Substitutions in an antibody Fv designed against a tick thymidine kinase

The target was a putative thymidine kinase from hard ticks (Ixodidae), or possibly one domain of it. Its site combined helical surfaces with neighbouring loops, and the binder was an antibody Fv.

Target sequence: MYREPKRWSLAFQTYVQLTMLQLHLAPVQSTVRLMERSLQSARYVFVENLLQSGLMDPLEHSILDQWFQWIVQNERVALDLVVYLRTEPEVAMERIRHRKRPEEDQISLAWLRQVHMLHDSWLLGRSQFPLPPRVLVIDANRDCIDVQHELTRRVPDVLKAGCVPATPWLGF

Starting design: VH: EVQLVESGGGLVQPGGSLRLSCAASGFTFSNAEMHWVRQAPGKGLEWVAYIHPYYEKIDYADSVKGRFTISADTSKNTAYLQMNSLRAEDTAVYYCSRTNPGNPYGDALDYWGQGTLVTVSS VL: DIQMTQSPSSLSASVGDRVTITCRASQAIESRLAWYQQKPGKAPKLLIYAASRLESGVPSRFSGSGSGTDFTLTISSLQPEDFATYYCQSYYDDRTFGQGTKVEIK

Modelled complex:
Amino acid sequence: MYREPKRWSLAFQTYVQLTMLQLHLAPVQSTVRLMERSLQSARYVFVENLLQSGLMDPLEHSILDQWFQWIVQNERVALDLVVYLRTEPEVAMERIRHRKRPEEDQISLAWLRQVHMLHDSWLLGRSQFPLPPRVLVIDANRDCIDVQHELTRRVPDVLKAGCVPATPWLGF
Amino acid sequence: EVQLVESGGGLVQPGGSLRLSCAASGFTFSNAEMHWVRQAPGKGLEWVAYIHPYYEKIDYADSVKGRFTISADTSKNTAYLQMNSLRAEDTAVYYCSRTNPGNPYGDALDYWGQGTLVTVSS
Amino acid sequence: DIQMTQSPSSLSASVGDRVTITCRASQAIESRLAWYQQKPGKAPKLLIYAASRLESGVPSRFSGSGSGTDFTLTISSLQPEDFATYYCQSYYDDRTFGQGTKVEIK
């Protein structure tokens, strides 16, 4: 996709939209569905980034957005809670470099900044995009143990939602 | 389509000042790193400065620190390079460029303007 | 801080030749290296980013390789439109260009 983004971004993002819809609609044996990514995060962060960066034709973006709007109006894909693990781009880059995974040694700070800004815009209520009914923001700039402890303390709030939470994912 | 258009170049005496502009379109200006790169006649490329308008991050090459100031006006989608105390060695074509914030691997300079010539001569 | 040294400074080649240009960084820069093509009177054009990834619209005869300090740009079969000057650039911490390699018609 990123080799020829204007050639392939509609096709790729339409496929991502379908696969995310399938995950939202898959049968669940329990009362709560946990997801790493959502249809909404794909649209509001990753598709939006392609438009804002000049990598997607505005007409193709409009077509994809109209399909997204139809899906959210006609399918049971609403989010009840989003857990936003918020990390500053520079801290995220530092953690990527410390992990020393070869596939990650090329990750762009410019891209991390953009994805961070789009998550903040959506999940902190700074954009026109609909907020989930509940957003739980966790400061993930702290070390892993502190973040895990905060999540453990907040587990009762997640269970009280009685819903399928979706967490924004920074992957591609 | 992404476009970058430089303007403001010209002839100036040593010690003088000049302001370059880079008008951007086809992308969300505040979200991209904007860069100035210069090329002296018959020479290679030299990075000059960058700004990230949203995060307000700025840096300069040592050769221009204290003399050049980069800024941005997000309401006009325009980056500026204010060049003071100009010297003959500042004579160059000045290019505006950007990083690609939409590409996970996109820290390289993916779009360049046509360049604007600055000549510093007595 | 980071110095980028290209080799050779110039070369002459014929259409159809395989051309190799090298770039050496004065310190390790991971894979944070780009290659640019510049024709006379024109702005540079991005060819390769992240050492080995082709920019959109760049012909597949161009390839990049390397990591750390030693990097290579290869043109597998030189075409008439490929006669130009090529620059490498580090974007690790600072943004330093190599001195350039001019590719001319033999």
């Amino acid at each position: 996709m990123y080799r020829e983004p204007k050639r392939w971004s509609l096709a790729f993002q339409t496929y991502v939209q379908l696969t995310m819809l399938q995950l939202h609609l898959a049968p669940v044996q329990s009362t709560v569905r946990l997801m790493e990514r959502s249809l909404q995060s794909a649209r509001y962060v990753f598709v939006e980034n392609l438009l804002q960066s000049g990598l997607m034709d505005p007409l193709e973006h409009s077509i994809l957005d109209q399909w997204f709007q139809w899906i959210v109006q006609n399918e049971r894909v609403a989010l009840d809670l989003v857990v936003y693990l918020r990390t500053e781009p520079e801290v995220a880059m530092e953690r990527i470099r410390h992990r020393k995974r070869p596939e990650e040694d090329q990750i762009s700070l410019a891209w991390l900044r953009q994805v961070h800004m789009l998550h903040d815009s959506w999940l902190l209520g700074r954009s026109q995009f609909p907020l989930p009914p509940r957003v739980l923001v966790i400061d993930a700039n702290r070390d892993c143990i502190d973040v895990q402890h905060e999540l453990t303390r907040r587990v009762p709030d997640v269970l009280k939602a009685g819903c399928v939470p979706a967490t924004p994912w920074l992957g591609f | 389509e992404v476009q970058l258009v430089e303007s403001g170049g010209g002839l100036v005496q040593p010690g003088g000042s000049l302001r370059l502009s880079c008008a951007a379109s086809g992308f969300t200006f505040s979200n991209a790193e904007m860069h100035w790169v210069r090329q002296a006649p018959g020479k290679g490329l030299e990075w000059v400065a960058y700004i990230h308008p949203y995060y307000e991050k700025i840096d300069y090459a040592d050769s221009v620190k204290g003399r050049f100031t980069i800024s941005a006006d997000t309401s006009k989608n325009t980056a500026y390079l204010q060049m003071n105390s100009l010297r003959a060695e500042d004579t160059a074509v000045y290019y505006c460029s950007r990083t690609n914030p939409g590409n996970p691997y996109g820290d390289a300079l993916d779009y360049w303007g046509q360049g604007t010539l600055v000549t510093v001569s007595s | 801080d980071i110095q980028m040294t290209q080799s050779p400074s110039s070369l002459s080649a014929s259409v159809g030749d395989r051309v190799t240009i090298t770039c050496r960084a004065s310190q390790a820069i991971e894979s944070r290296l780009a290659w640019y093509q510049q024709k006379p009177g024109k702005a540079p054009k991005l060819l390769i980013y992240a050492a080995s990834r082709l920019e959109s619209g760049v012909p597949s005869r161009f390839s990049g390789s390397g990591s750390g300090t030693d990097f290579t740009l290869t043109i597998s079969s030189l075409q008439p439109e490929d006669f130009a000057t090529y620059y490498c650039q580090s974007y690790y911490d600072d943004r330093t260009f190599g001195q350039g390699t001019k590719v001319e018609i033999k």

All structures and binding effects came from computation, not experiment. Numbering is sequential along each chain. Binder residues are marked heavy or light, and unmarked residues belong to the target. At the start, the heavy chain covered Asn49 to Leu55 and Gln106 to Met117, while the light chain reached Arg3, Arg97 and Asp105 to Ile107. Each trial was compared with the parent, the best design up to that point.

Trial 1 combined heavy Pro104Ser/heavy Tyr105Gln/light Tyr49Glu. The CDR-H3 proline had rested on Tyr2 and Trp111 and shared a backbone hydrogen bond with Ser108. Heavy Tyr105 had lain against Gln106 and Ile107, and light Tyr49 had grazed Tyr2. The predicted effect was strongly negative, and the variant could not be placed reliably. Losing the rigid, nonpolar proline may have unsettled the loop, though no substitution could be singled out.

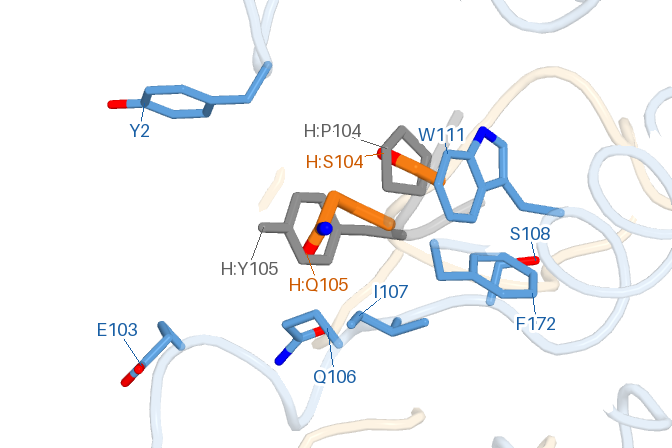
Heavy Pro104Ser/heavy Tyr105Gln near Tyr2, Gln106, Ile107, Ser108 and Trp111, with old side chains gray, new ones orange and target residues blue. These views use one predicted model apiece and draw its polar contacts as dashes; the text counts only contacts that most of the models share.

Trial 2 made heavy Asn31His/heavy Tyr105Leu/light Ser31Thr. Heavy Asn31, in CDR-H1, had hydrogen-bonded to Gln52 and Gln114 and touched Met117, while both other residues had met Gln106. The variant came out far behind in the prediction, without a dependable binding mode. A histidine ring may have fitted poorly where a small amide had bridged the glutamines.

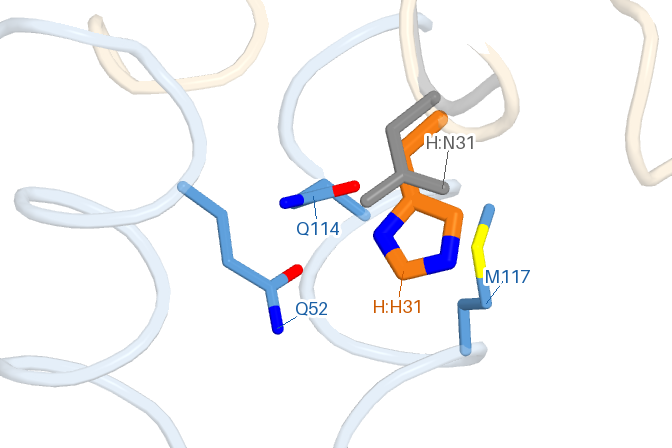
Heavy Asn31His with Gln52, Gln114 and Met117.

Trial 3 tested light Arg32Gly alone. This CDR-L1 arginine had hydrogen-bonded to the backbone of Asp105 and Ile107, while lying near the like charge of Arg97. The predicted effect was negative, and the placement became uncertain. The long side chain apparently contributed more than any repulsion cost.

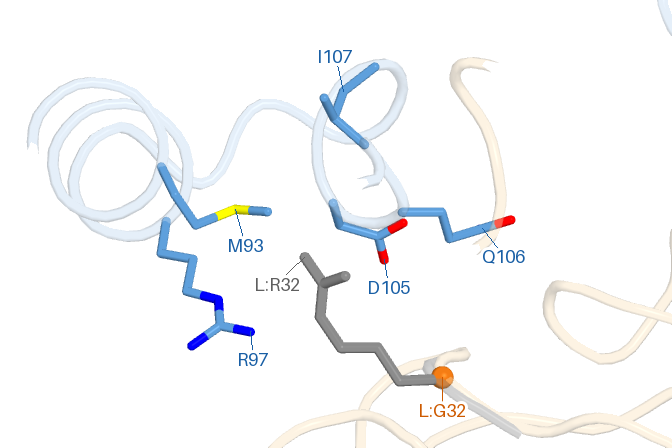
Light Arg32Gly with Arg97, Asp105 and Ile107.

Trial 4, heavy Glu56Arg, reversed a CDR-H2 charge that had no persistent target contact. The prediction was essentially unchanged. The arginine found no partner either, suggesting that the position lay outside the interface.

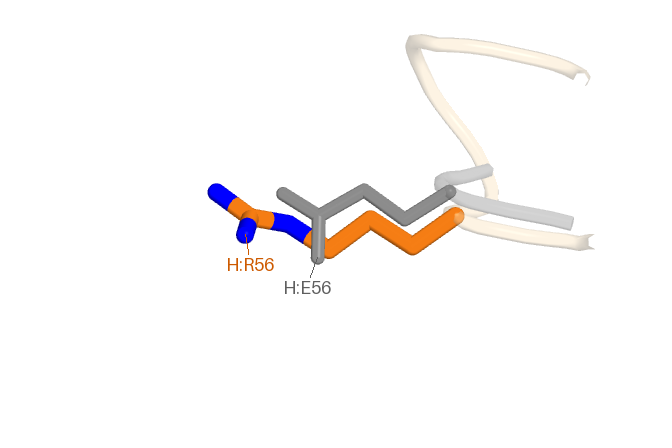
Heavy Glu56Arg, with no target residue near enough to draw.

In trial 5, heavy Tyr105Met replaced the ring lying against Gln106 and Ile107. The variant came out level with the parent in the prediction. Methionine retained only Gln106, while the backbone of heavy Gly106 gained a hydrogen bond to Ser108. The aromatic ring thus seemed dispensable.

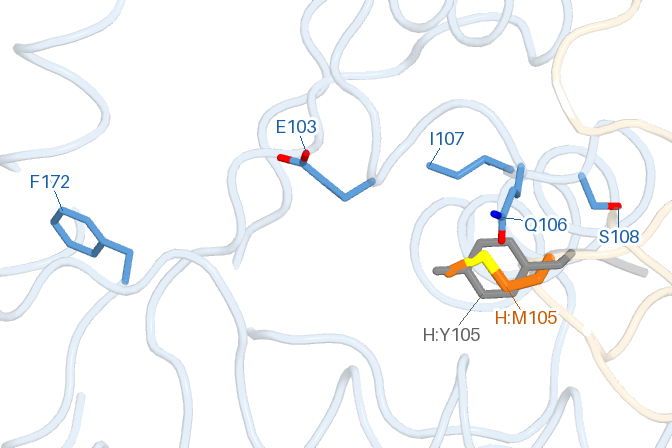
Heavy Tyr105Met with Gln106, Ile107 and Ser108.

Trial 6 introduced heavy Thr28Leu/heavy Tyr54Asp/heavy Gly106Ser, at residues that had respectively bonded to the Gln52 backbone, leaned on Met117 and brushed Ser108. The predicted effect was neutral. Leucine and aspartate kept the old contacts, and serine bonded to Ser108 through its backbone. Elsewhere, heavy Phe27 and heavy Arg98 lost Ser53, and heavy Tyr55 lost its bond to the Arg113 backbone. Gains and losses may have cancelled.

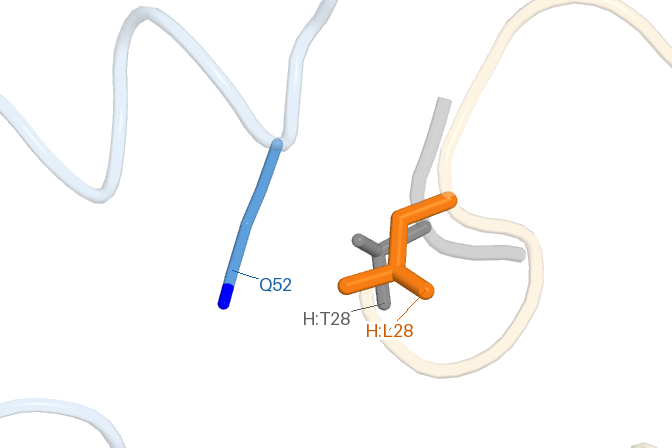
Heavy Thr28Leu with Gln52.

Trial 7 comprised heavy Gly102Arg/heavy Asp107Ser/light Ser31Gly. In CDR-H3, the glycine backbone had bonded to Ser53, and the aspartate to Ser108 and the backbone of Leu109 and Ala110. Light Ser31 had touched Gln106. This variant fell far behind in the prediction and had no trustworthy placement. Arginine may have crowded the glycine's space, and serine would poorly replace a carboxylate suited to capping the start of a helix.

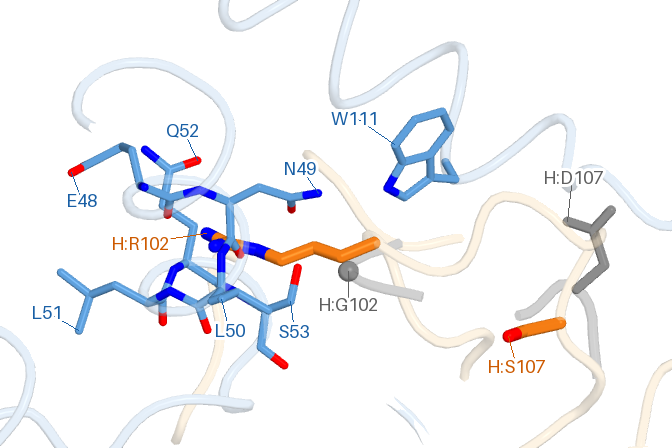
Heavy Gly102Arg/heavy Asp107Ser laid onto the parent's pose, with Asn49, Gln52, Ser53 and Trp111.

Trial 8 applied heavy Gly26Leu/heavy Tyr54Phe/light Ala50Tyr. The old residues had respectively skimmed Gly54, rested on Met117 and sat against Gln106. A large negative effect was predicted, and the complex was poorly defined. Since heavy position 54 had tolerated aspartate, added bulk at the other, small residues seemed the likelier cause.

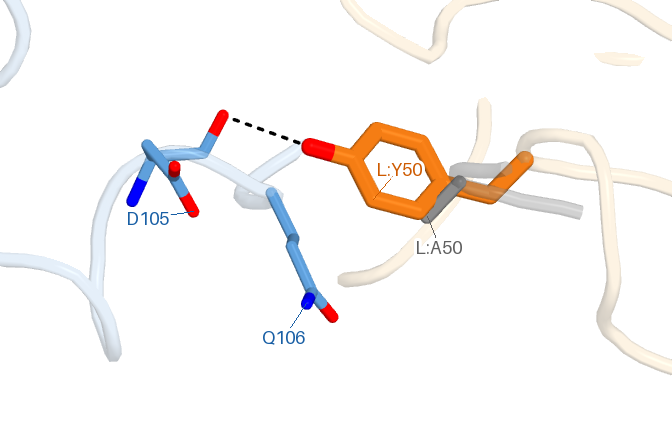
Light Ala50Tyr with Asp105 and Gln106.

Trial 9 was light Tyr49Asn, at the framework residue that had grazed Tyr2. It came out ahead in the prediction and became the parent. Asparagine made no lasting target contact, but heavy Thr99 now met Ala110, and the heavy Gly106 backbone bonded to Gln106 and Ser108. Heavy Tyr105 lost Ile107, and light Ser31 lost Gln106. Removing the ring may have let CDR-H3 settle differently against the target.

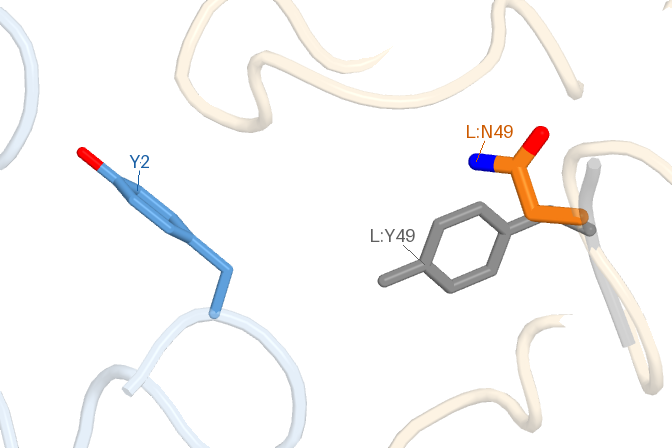
Light Tyr49Asn with Tyr2.

Trial 10 made heavy His52Asp/light Glu30Asp/light Ser52Asp. In this parent, the histidine had only marginal contact with Arg113, the glutamate with Arg97 and Asp105, and the serine with Gln106. The prediction showed no appreciable change, and the parent was retained. Heavy Asp52 formed a salt bridge with Arg113 and light Asp52 hydrogen-bonded to Gln106, while light Asp30 only brushed Asp105. Light Arg32 lost its bond to Ile107, perhaps offsetting the gains.

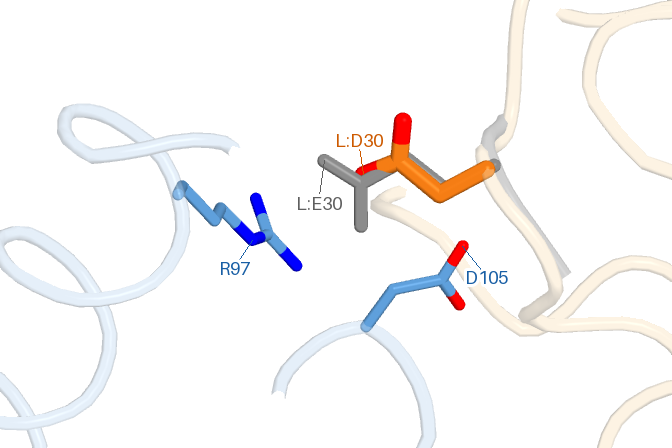
Light Glu30Asp with Arg97 and Asp105.

Trial 11 combined heavy Thr28Asp/heavy Tyr55Lys/light Arg32Lys. The threonine had met Gln52, and the arginine had bonded to the Ile107 backbone. Heavy Tyr55, in CDR-H2, had nestled among Pro89, Arg113, His116 and Met117, hydrogen-bonding to all but the proline. The predicted effect was negative. Heavy Asp28 kept Gln52, heavy Lys55 paired with Glu88, and heavy Lys57 gained Glu90. However, the tyrosine's contacts vanished, light Lys32 kept only its unfavorable proximity to Arg97, and light Tyr92 lost a backbone bond to Arg97. The new salt bridges probably could not replace the lost packing and hydrogen bonds.

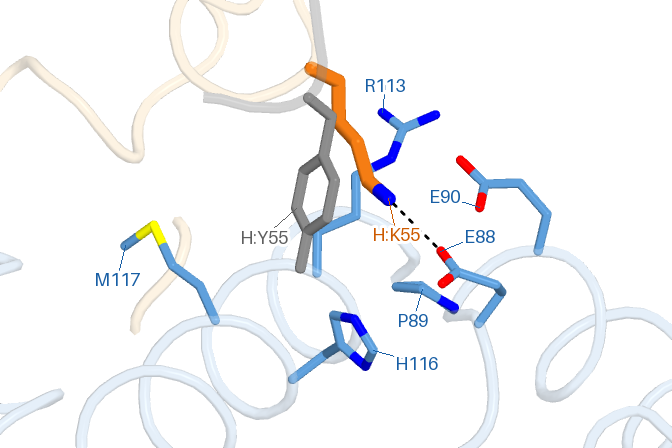
Heavy Tyr55Lys with Glu88, Pro89, Arg113, His116 and Met117.

Trial 12 introduced heavy His52Asp/heavy Thr99Val/light Ser52Asp. The threonine, in CDR-H3, had rested on Ala110, and the others had brushed Arg113 and Gln106. The predicted effect was positive, and all three substitutions were carried forward. The aspartates repeated their bonds from trial 10, valine kept Ala110, and heavy Asn100 gained Leu55. Heavy Asp107 stopped packing against Leu109, and light Tyr92 and light Asp93 lost their bonds to Arg97. Valine's nonpolar surface may have suited the alanine better, but the absence of light Glu30Asp also distinguished this trial from trial 10.

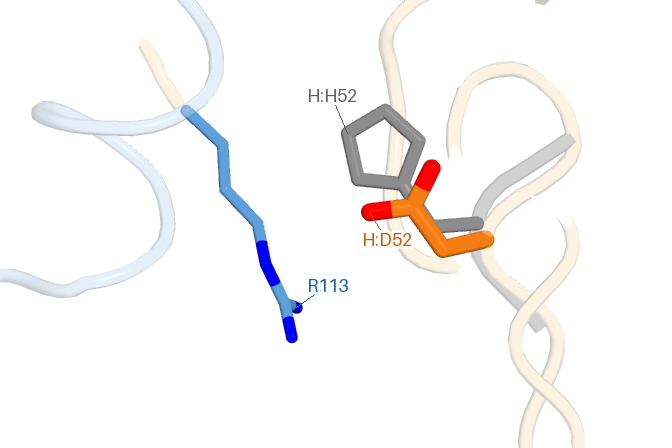
Heavy His52Asp with Arg113.

Trial 13 tested heavy Gly26Asp/light Arg32Tyr/light Asp52Gly. The glycine had skimmed Gly54, the arginine now lay on Met93 near Arg97, and the aspartate had bonded to Gln106. The variant came out behind in the prediction. Heavy Asp26 still only skimmed Gly54, while light Tyr32 packed against Met93, Arg97 and Asp105 and hydrogen-bonded to Arg97. Light Gly52 lost Gln106, which may have outweighed those gains.

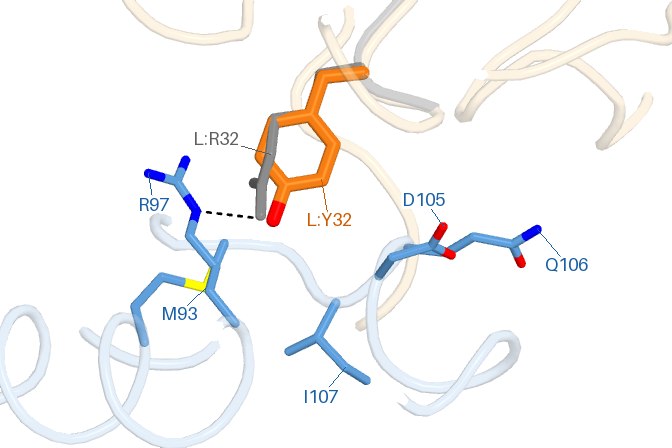
Light Arg32Tyr with Met93, Arg97 and Asp105.

Trial 14 comprised heavy Met34Ile/heavy Pro53Ile/light Glu30Asp. Neither heavy residue had a persistent target contact, and the glutamate had grazed Arg97 and Asp105. This variant came out ahead in the prediction and replaced the parent. The isoleucines stayed clear of the target, and light Asp30 just reached Asp105. Light Tyr92 and light Asp93 recovered their bonds to Arg97, and heavy Asp107 its packing against Leu109, while heavy Asn31 stopped packing against Gln114 and heavy Tyr55 against Pro89. Direct contacts did not explain the gain, which may have reflected altered loop shapes.

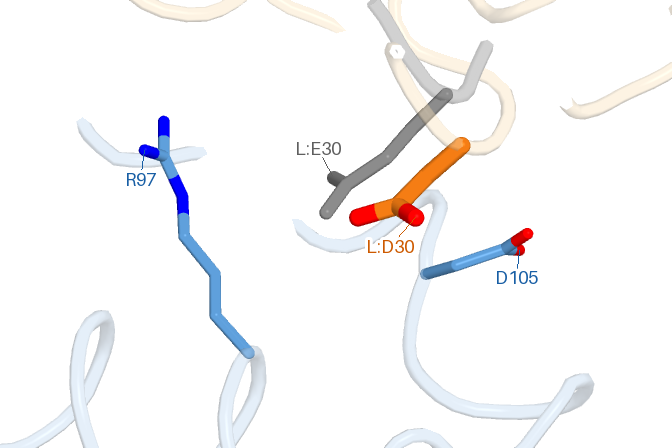
Light Glu30Asp with Arg97 and Asp105.

The best design overall was that of trial 14, carrying heavy Met34Ile/His52Asp/Pro53Ile/Thr99Val and light Glu30Asp/Tyr49Asn/Ser52Asp. It came out far ahead of the start in the prediction, with moderate confidence in its interface.

Final design: VH: EVQLVESGGGLVQPGGSLRLSCAASGFTFSNAEIHWVRQAPGKGLEWVAYIDIYYEKIDYADSVKGRFTISADTSKNTAYLQMNSLRAEDTAVYYCSRVNPGNPYGDALDYWGQGTLVTVSS VL: DIQMTQSPSSLSASVGDRVTITCRASQAIDSRLAWYQQKPGKAPKLLINAADRLESGVPSRFSGSGSGTDFTLTISSLQPEDFATYYCQSYYDDRTFGQGTKVEIK

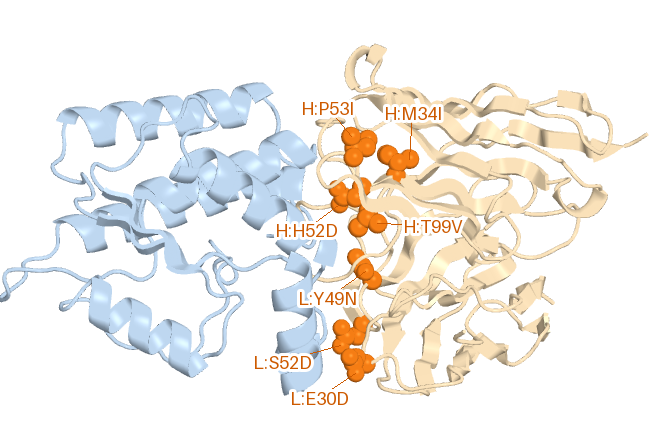
The final complex, with the target pale blue, the binder pale orange and side chains that differ from the start as orange spheres.

The predictions favored an intact CDR-H3 core, with small heavy Gly102 at Ser53, nonpolar heavy Pro104 against Tyr2 and Trp111, heavy Asp107 at Ser108 to Ala110, and heavy Val99 on Ala110. Around it, they favored acids facing target arginines (heavy Glu33 and heavy Asp52 at Arg113, light Asp93 at Arg97), an amide at heavy position 31, aromatic heavy Tyr55 beside His116 and Met117, and hydrogen-bonding light Asp52 and light Arg53 at Gln106. Most of these preferences were inferred from contacts and combined substitutions. Single substitutions supported asparagine over tyrosine at light position 49 and arginine over glycine at light position 32. The predictions argued against removing that arginine and, less certainly, against adding bulk at heavy positions 26 and 102 or light position 50, or trading the packing of heavy Tyr55 for a salt bridge.